A lysine on one strand of the target met two side chains of the starting nanobody's CDR2 loop at once. The target was an AraC-type arabinose-binding/dimerisation domain-containing protein from Pedobacter, possibly a single domain of it. The structures and binding effects described here, however plausible, were computed and not measured.

Target sequence: MEEKHNNATQRRPEGARPLDAPMIPVDIPKYIAQLQEEDAYQKNGKNAITVFKSDHLTITIIALKEGQEFHPGQSDETAIMSLQVIKGYLVFESVGSVLEISEGSLVTLHHELAFKARATADSVYLLTLFR

Starting nanobody: QVQLVESGGGSVQAGGSLRLSCAASGTTLSNASLGWFRQAPGKEREGVAALRASDGSTYYADSVKGRFTVSLDNAKNTVYLQMNSLKPEDTALYYCAADLLGIAVGPRENDFDYWGQGTQVTVSA

Backbone model:
């Protein structure tokens, strides 16, 4: 199995880290602290980092300040997503429904459907995308 | 189906300018994160610039900072890379890429799922 890595960038000058390998421990509290220290979060209220990515599975940690939201446009790609609330609270809207998702809980959705996710408190989410 | 199509590449003398365009169809870019990448012959593909449309934040590689500008025209659903003061080392195949979730921060290749075919930029001495 070939390992994949993200390289260092201006926003994340630390060295490369594995994205796809036989086994990857993910220290979520460490990534939360990192996300909340960076300018994307401090100045713009939104930050995220992909911690696993293979051909079929992507796992991303997302940090939003209260009042921030993300609502991607509709995709023509068939996929399934899970959005779990690690900290805070989520108001999730799709398919004519509005759901309130508390800390520790998650929502799943077929990704080709449009959705809107809004943080009503400072929040951290775990996004998993399977395609 | 989502498609990204680059254009605007070509040959230019050192010191010149080019503007690359990347038009999207099958989706809107107004909520996306957008990246420009390049690959020179015999080298790995590298991130050049990124723009997160939701808050307008931008990122530039040190090698292009101050010379290149990324921007988005929502009405045309097109992202641009304005390249000024071009150097021979900017010669590469340039790719546009999109993260339709709009959460990518910088131009890290694996944060982007949709890619164009690339447009060639050649800068002669």

Numbering is sequential along each chain and follows no antibody scheme. Each round was compared with the baseline, the best design up to that point, and all swaps were in the binder.

## Round 1: Asp55Tyr

The complex bearing Asp55Tyr, in CDR2, was predicted to be far looser than with the starting design. The aspartate had only grazed target Asn44, and the variant could not be placed reliably, so the contacts did not explain the loss.

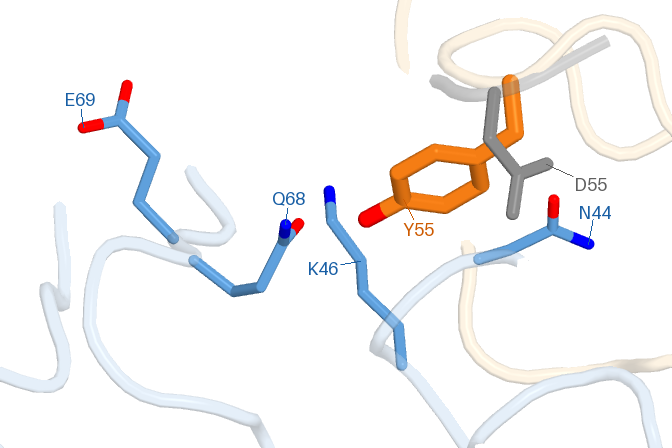
Asp55Tyr overlaid on the earlier pose near target Asn44 and Lys46, with the old side chain gray, the new one orange and target residues blue. Dashes in these pictures mark polar contacts in a single prediction; only those that persist from model to model count as bonds in the text.

## Round 2: Asp55Phe and Phe112Leu

Asp55Phe with the CDR3 swap Phe112Leu was notable for sharply impairing predicted binding. The original residues had only brushed target Asn44 and Lys53, respectively, and again no dependable pose emerged. Position 55 may tolerate aromatic rings poorly, though Phe112Leu could have contributed.

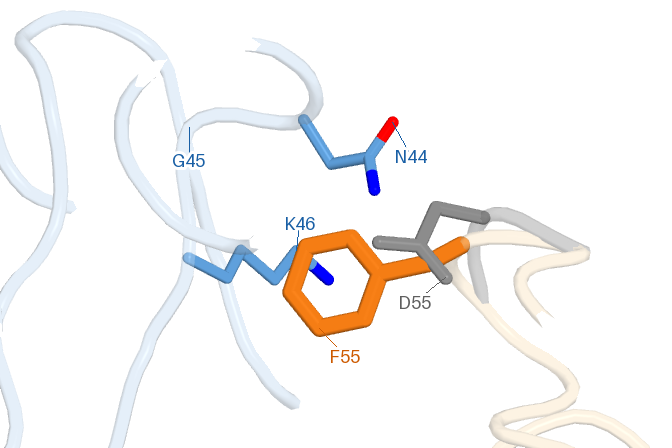
Asp55Phe overlaid on the earlier pose near target Asn44, Gly45 and Lys46.

## Round 3: Asn110Gly

The Asn110Gly variant was expected to bind on par with the baseline, and was not kept. This CDR3 position lost its packing against target Leu19 but retained a hydrogen bond to target Lys53. That bond used the binder's backbone, perhaps explaining why the side chain was dispensable.

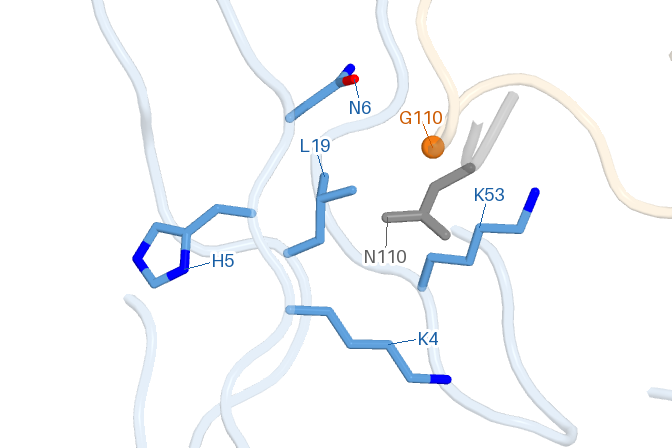
Asn110Gly beside target Leu19 and Lys53.

## Round 4: Tyr59Leu

Tyr59Leu against the baseline: about equivalent in predicted binding, and not kept. The CDR2 tyrosine had lain along target Thr9, Gln10 and Arg11, hydrogen-bonding to the Gln10 backbone. Leucine retained only the Arg11 contact, while binder Val105 gained a backbone hydrogen bond to that arginine, possibly compensating.

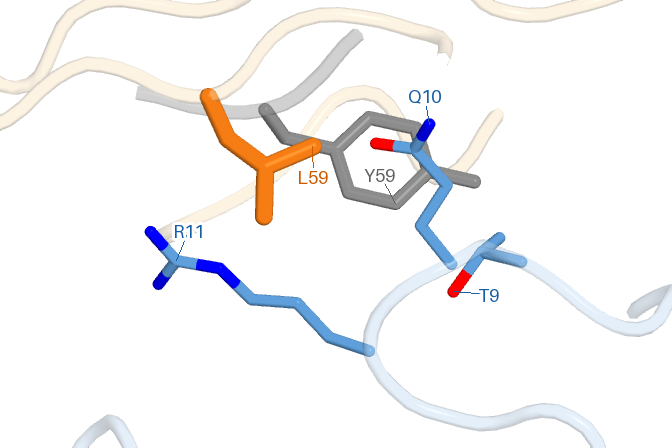
Tyr59Leu beside target Thr9, Gln10 and Arg11.

## Round 5: Ile103Leu

With Ile103Leu in CDR3, the modelled complex was tighter than the baseline. Both side chains touched target Ala48 and Ile62, but leucine exchanged target Thr60 for Phe70. Branching one carbon farther from the backbone probably suited this hydrophobic patch better. The swap was carried forward.

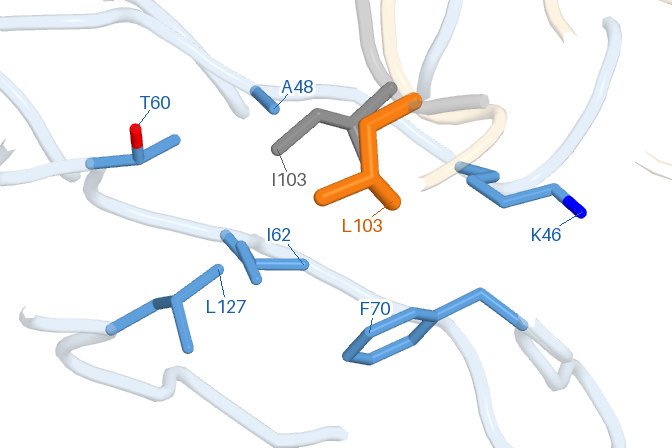
Ile103Leu among target Ala48, Thr60, Ile62 and Phe70.

## Round 6: Gly106Asn

Gly106Asn merited a look because it greatly improved predicted binding. The CDR3 glycine had made no lasting contact, whereas the asparagine hydrogen-bonded to target Glu38, a natural acceptor for an amide. The pose shifted, bringing binder framework residues Arg45 and Tyr95 against target Glu14 and Pro13, and parting binder Arg108 from the like-charged target Arg12. The gain may have reflected this whole rearrangement. Asn106 joined Leu103 in the baseline.

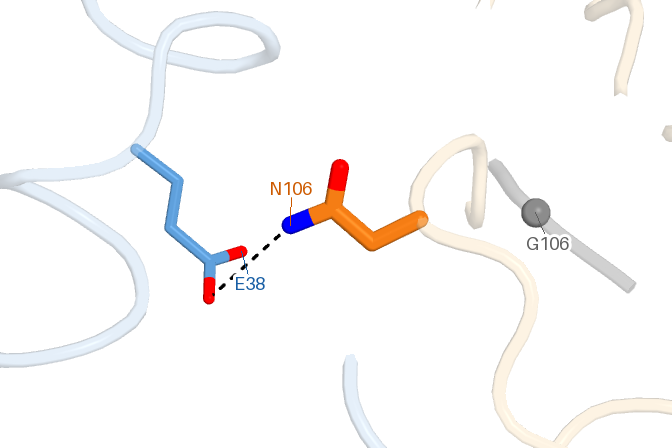
Gly106Asn beside target Glu38.

## Round 7: Arg52Tyr and Leu100Met

The variant with Arg52Tyr and Leu100Met was expected to bind far more weakly than the baseline. In CDR2, Arg52 had hydrogen-bonded to the backbones of target Ala40 and Lys46, while tyrosine found no stable partner. In CDR3, methionine kept leucine's backbone bond to target Gly73 but lost the packing there. The binder moved, and its Asn106 let go of target Glu38. Neither swap could be blamed separately.

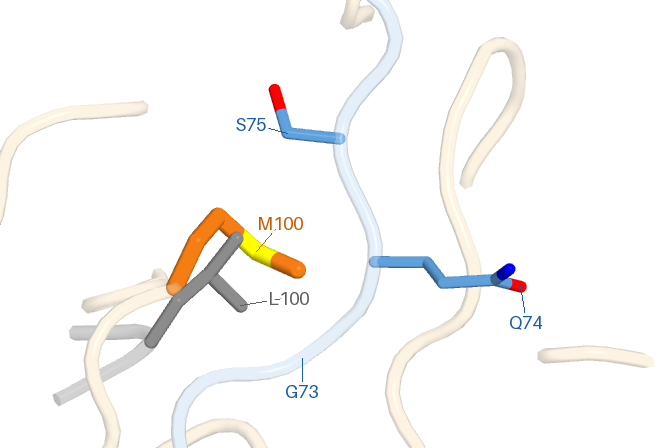
Leu100Met beside target Gly73, Gln74 and Ser75.

## Round 8: Phe112Tyr and Tyr114Phe

Phe112Tyr plus Tyr114Phe, both in CDR3, against the baseline: stronger predicted binding. Position 112 kept its backbone hydrogen bond to target Lys53. Position 114 lost its bond to target Ser75 and was left with only glancing contacts, while neighboring binder Trp115 gained a bond to the backbone of target Arg11. The contacts did not reveal which swap helped, and both were carried forward.

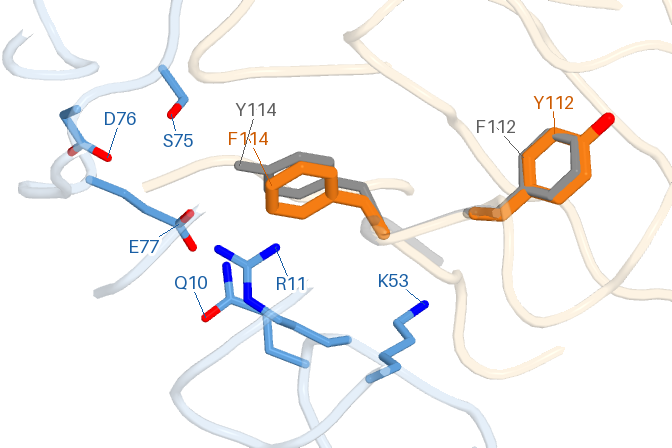
Phe112Tyr and Tyr114Phe with target Arg11, Lys53, Ser75 and Glu77.

## Round 9: Arg52Tyr

The complex with Arg52Tyr alone was predicted to be far looser than the baseline. Tyrosine still rested against target Lys46, but the hydrogen bond to that residue's backbone disappeared and the pose changed. Packing apparently could not replace arginine's long-reaching hydrogen-bond donor.

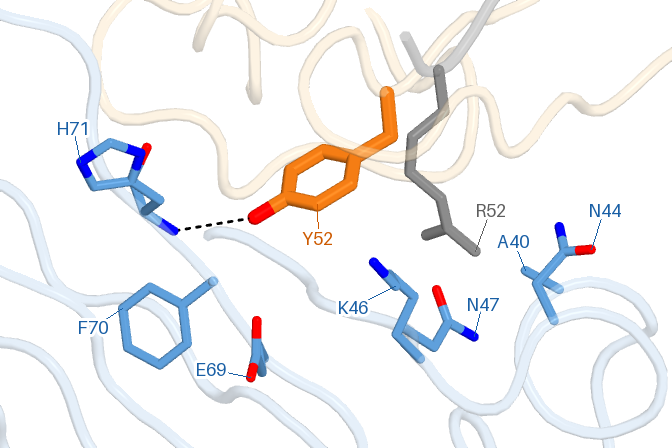
Arg52Tyr near target Ala40, Asn44 and Lys46.

## Round 10: Arg52Leu and Arg108Lys

Arg52Leu with Arg108Lys was of interest because it severely weakened computed binding. Leucine touched target Lys46 without bonding to its backbone. In CDR3, lysine preserved the salt bridge to target Glu38 but lost arginine's bond to the target's Ala48 backbone and its contact with Ile49. The pose shifted, and the loss of either guanidinium group could have been responsible.

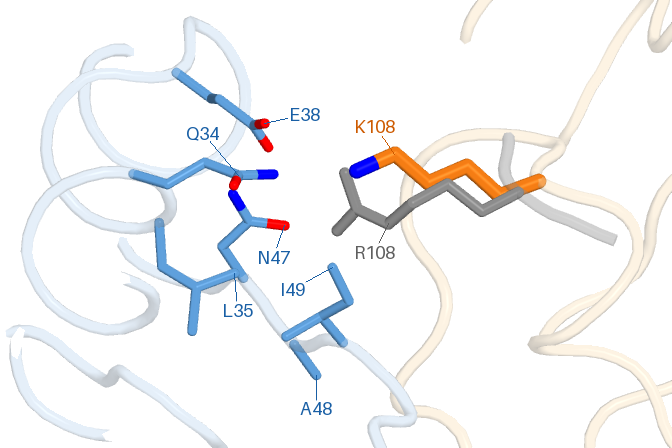
Arg108Lys near target Glu38, Ala48 and Ile49.

## Round 11: Arg108Val and Asn110Trp

The variant carrying Arg108Val and Asn110Trp was expected to bind more weakly than the baseline. Valine gave up target Glu38, Ala48 and Ile49 for a contact with Asn6. Tryptophan lost asparagine's bond to the target's Arg17 backbone and spread over target Lys4, His5 and Asn6 in an altered pose. This added surface seemingly did not repay the lost polar interactions, though the swaps were not separated.

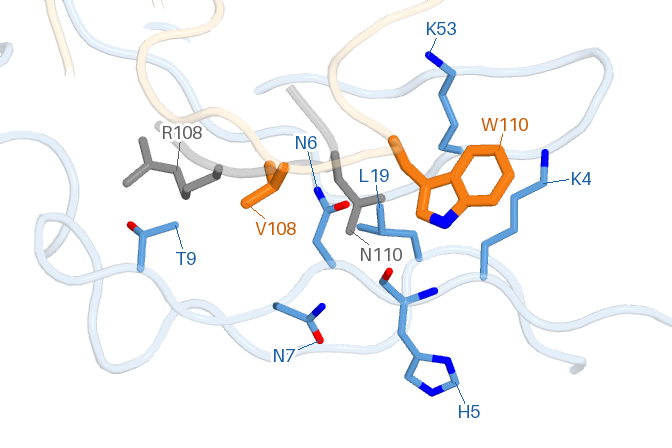
Arg108Val and Asn110Trp near target Lys4, His5, Asn6 and Leu19.

## Round 12: Leu100Phe

Leu100Phe against the baseline: weaker predicted binding. Phenylalanine kept both the backbone bond and the packing with target Gly73, so local contacts did not explain the drop. Binder Trp115 lost its hold on target Arg11 and Arg12, suggesting an indirect cost of the larger ring.

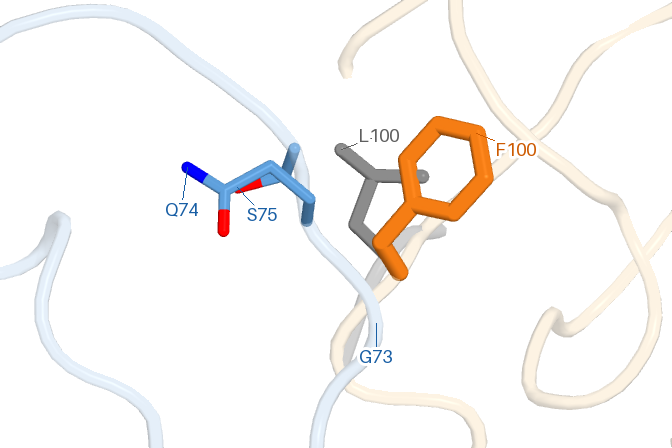
Leu100Phe beside target Gly73, Gln74 and Ser75.

## Round 13: Leu103Tyr and Glu109Thr

With Leu103Tyr and Glu109Thr in CDR3, the modelled complex was far looser than the baseline. Tyrosine stayed against target Ile62 and Phe70 and bonded to the His71 backbone, but left target Lys46 and Ala48 as the binder moved. Position 109 was marginal to the interface before and after. A poor fit of the polar ring was plausible, but this pair could not establish it.

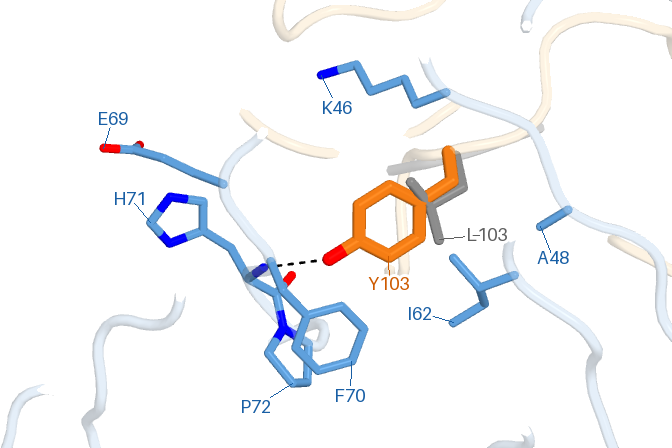
Leu103Tyr among target Ala48, Ile62, Phe70 and His71.

## Round 14: Leu103Trp

Leu103Trp deserved attention because it greatly impaired predicted binding. Tryptophan retained target Ala48, Ile62 and Phe70 and reached Leu64, but lost Lys46. Taken with the isoleucine and tyrosine variants, this suggested that the patch rewarded leucine's shape over sheer bulk.

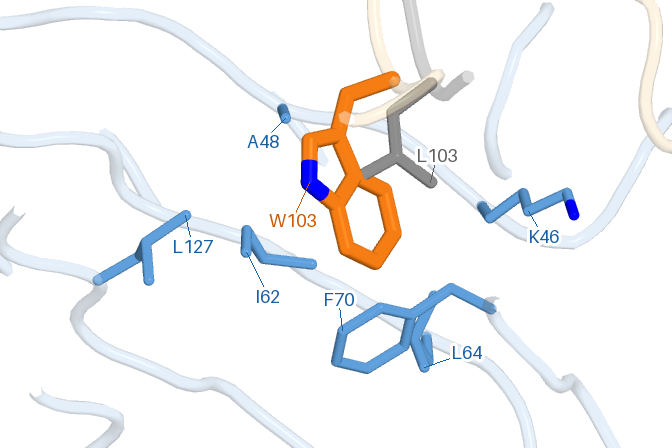
Leu103Trp among target Ala48, Ile62, Leu64 and Phe70.

## Round 15: Arg52Glu

The Arg52Glu variant was expected to bind much more weakly than the baseline. Although opposite in charge to target Lys46, glutamate formed no persistent contact, and the pose shifted. Arginine had bonded to that lysine's backbone, presumably at the carbonyl oxygen, to which a carboxylate cannot donate a hydrogen bond.

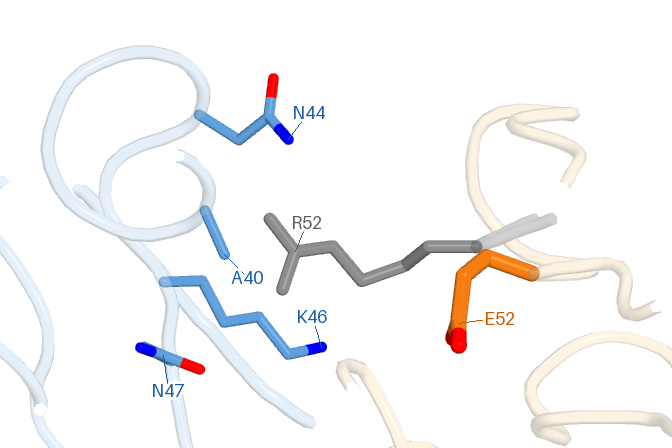
Arg52Glu near target Ala40, Asn44 and Lys46.

## Round 16: Leu100Ala

Leu100Ala against the baseline: far weaker predicted binding. Alanine only skimmed target Pro72 and Gly73, losing both the packing and the backbone bond at Gly73. Leucine, methionine and phenylalanine had all kept that bond, so a sizeable side chain probably helped hold the loop in place.

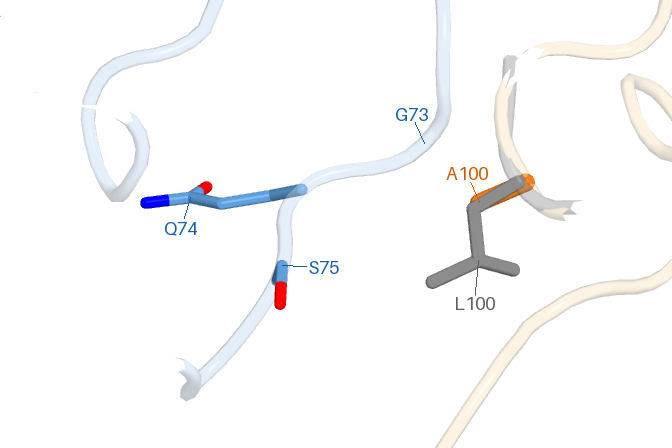
Leu100Ala beside target Gly73, Gln74 and Ser75.

## Round 17: Arg52Ile and Asp111Glu

The complex bearing Arg52Ile and Asp111Glu was computed to be far looser than the baseline. Isoleucine lost target Lys46 and merely grazed Arg11 in a changed pose. In CDR3, the longer glutamate still bonded to target Thr50 and reached Asn6, but lost aspartate's bond to the Thr50 backbone. The result matched the other Arg52 replacements, leaving the effect of Asp111Glu unresolved.

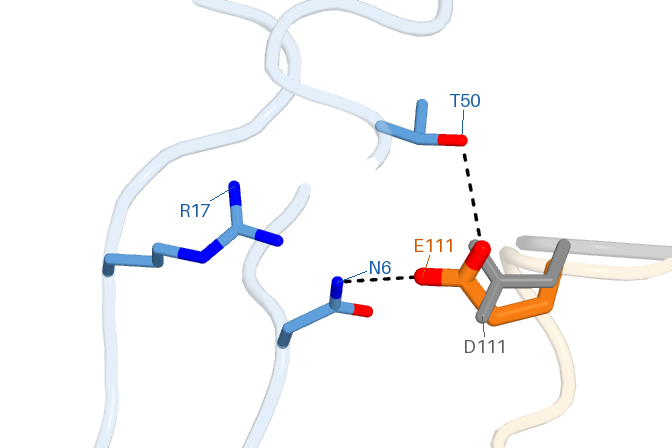
Asp111Glu near target Asn6, Arg17 and Thr50, with the old binder overlaid on the new pose.

## The resulting design

The best design came from round 8 and carried Ile103Leu, Gly106Asn, Phe112Tyr and Tyr114Phe. It was predicted to bind far more strongly than the starting nanobody, with a confidently modelled interface.

Final sequence: QVQLVESGGGSVQAGGSLRLSCAASGTTLSNASLGWFRQAPGKEREGVAALRASDGSTYYADSVKGRFTVSLDNAKNTVYLQMNSLKPEDTALYYCAADLLGLAVNPRENDYDFWGQGTQVTVSA

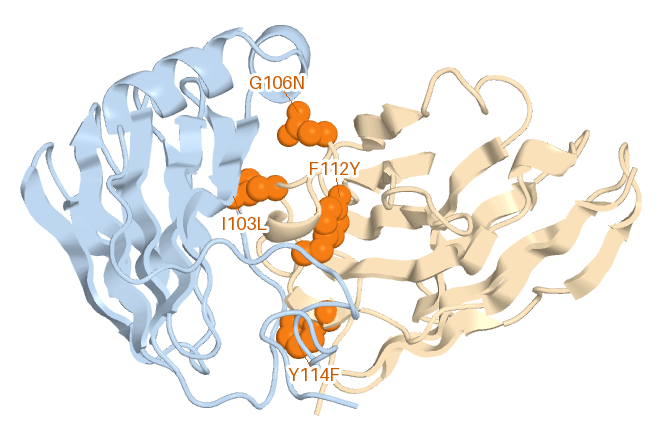
The whole final complex, with the target pale blue, the binder pale orange and side chains that differ from the start as orange spheres.

## What the predictions favored

In CDR3, the predictions favored leucine at 103 against target Ala48, Ile62 and Phe70, asparagine at 106 bonding to target Glu38, and leucine at 100 on target Gly73. Binder Tyr112 and Phe114 were favored as a pair. In CDR2, they favored Arg52 reaching the backbone of target Lys46, and every variant lacking it fared far worse. Binder Arg108 and Asp111 supplied polar links to target Glu38 and Thr50, though neither was changed alone. Binder positions 59 and 110 tolerated smaller side chains in the starting design.

The models argued against tryptophan, and possibly tyrosine, at binder position 103, alanine or phenylalanine at 100, and an aromatic ring at 55. They also disfavored an acid at 52, despite the nearby target lysine. Overall, they preferred medium-sized aliphatic side chains and well-placed hydrogen-bond donors to added bulk.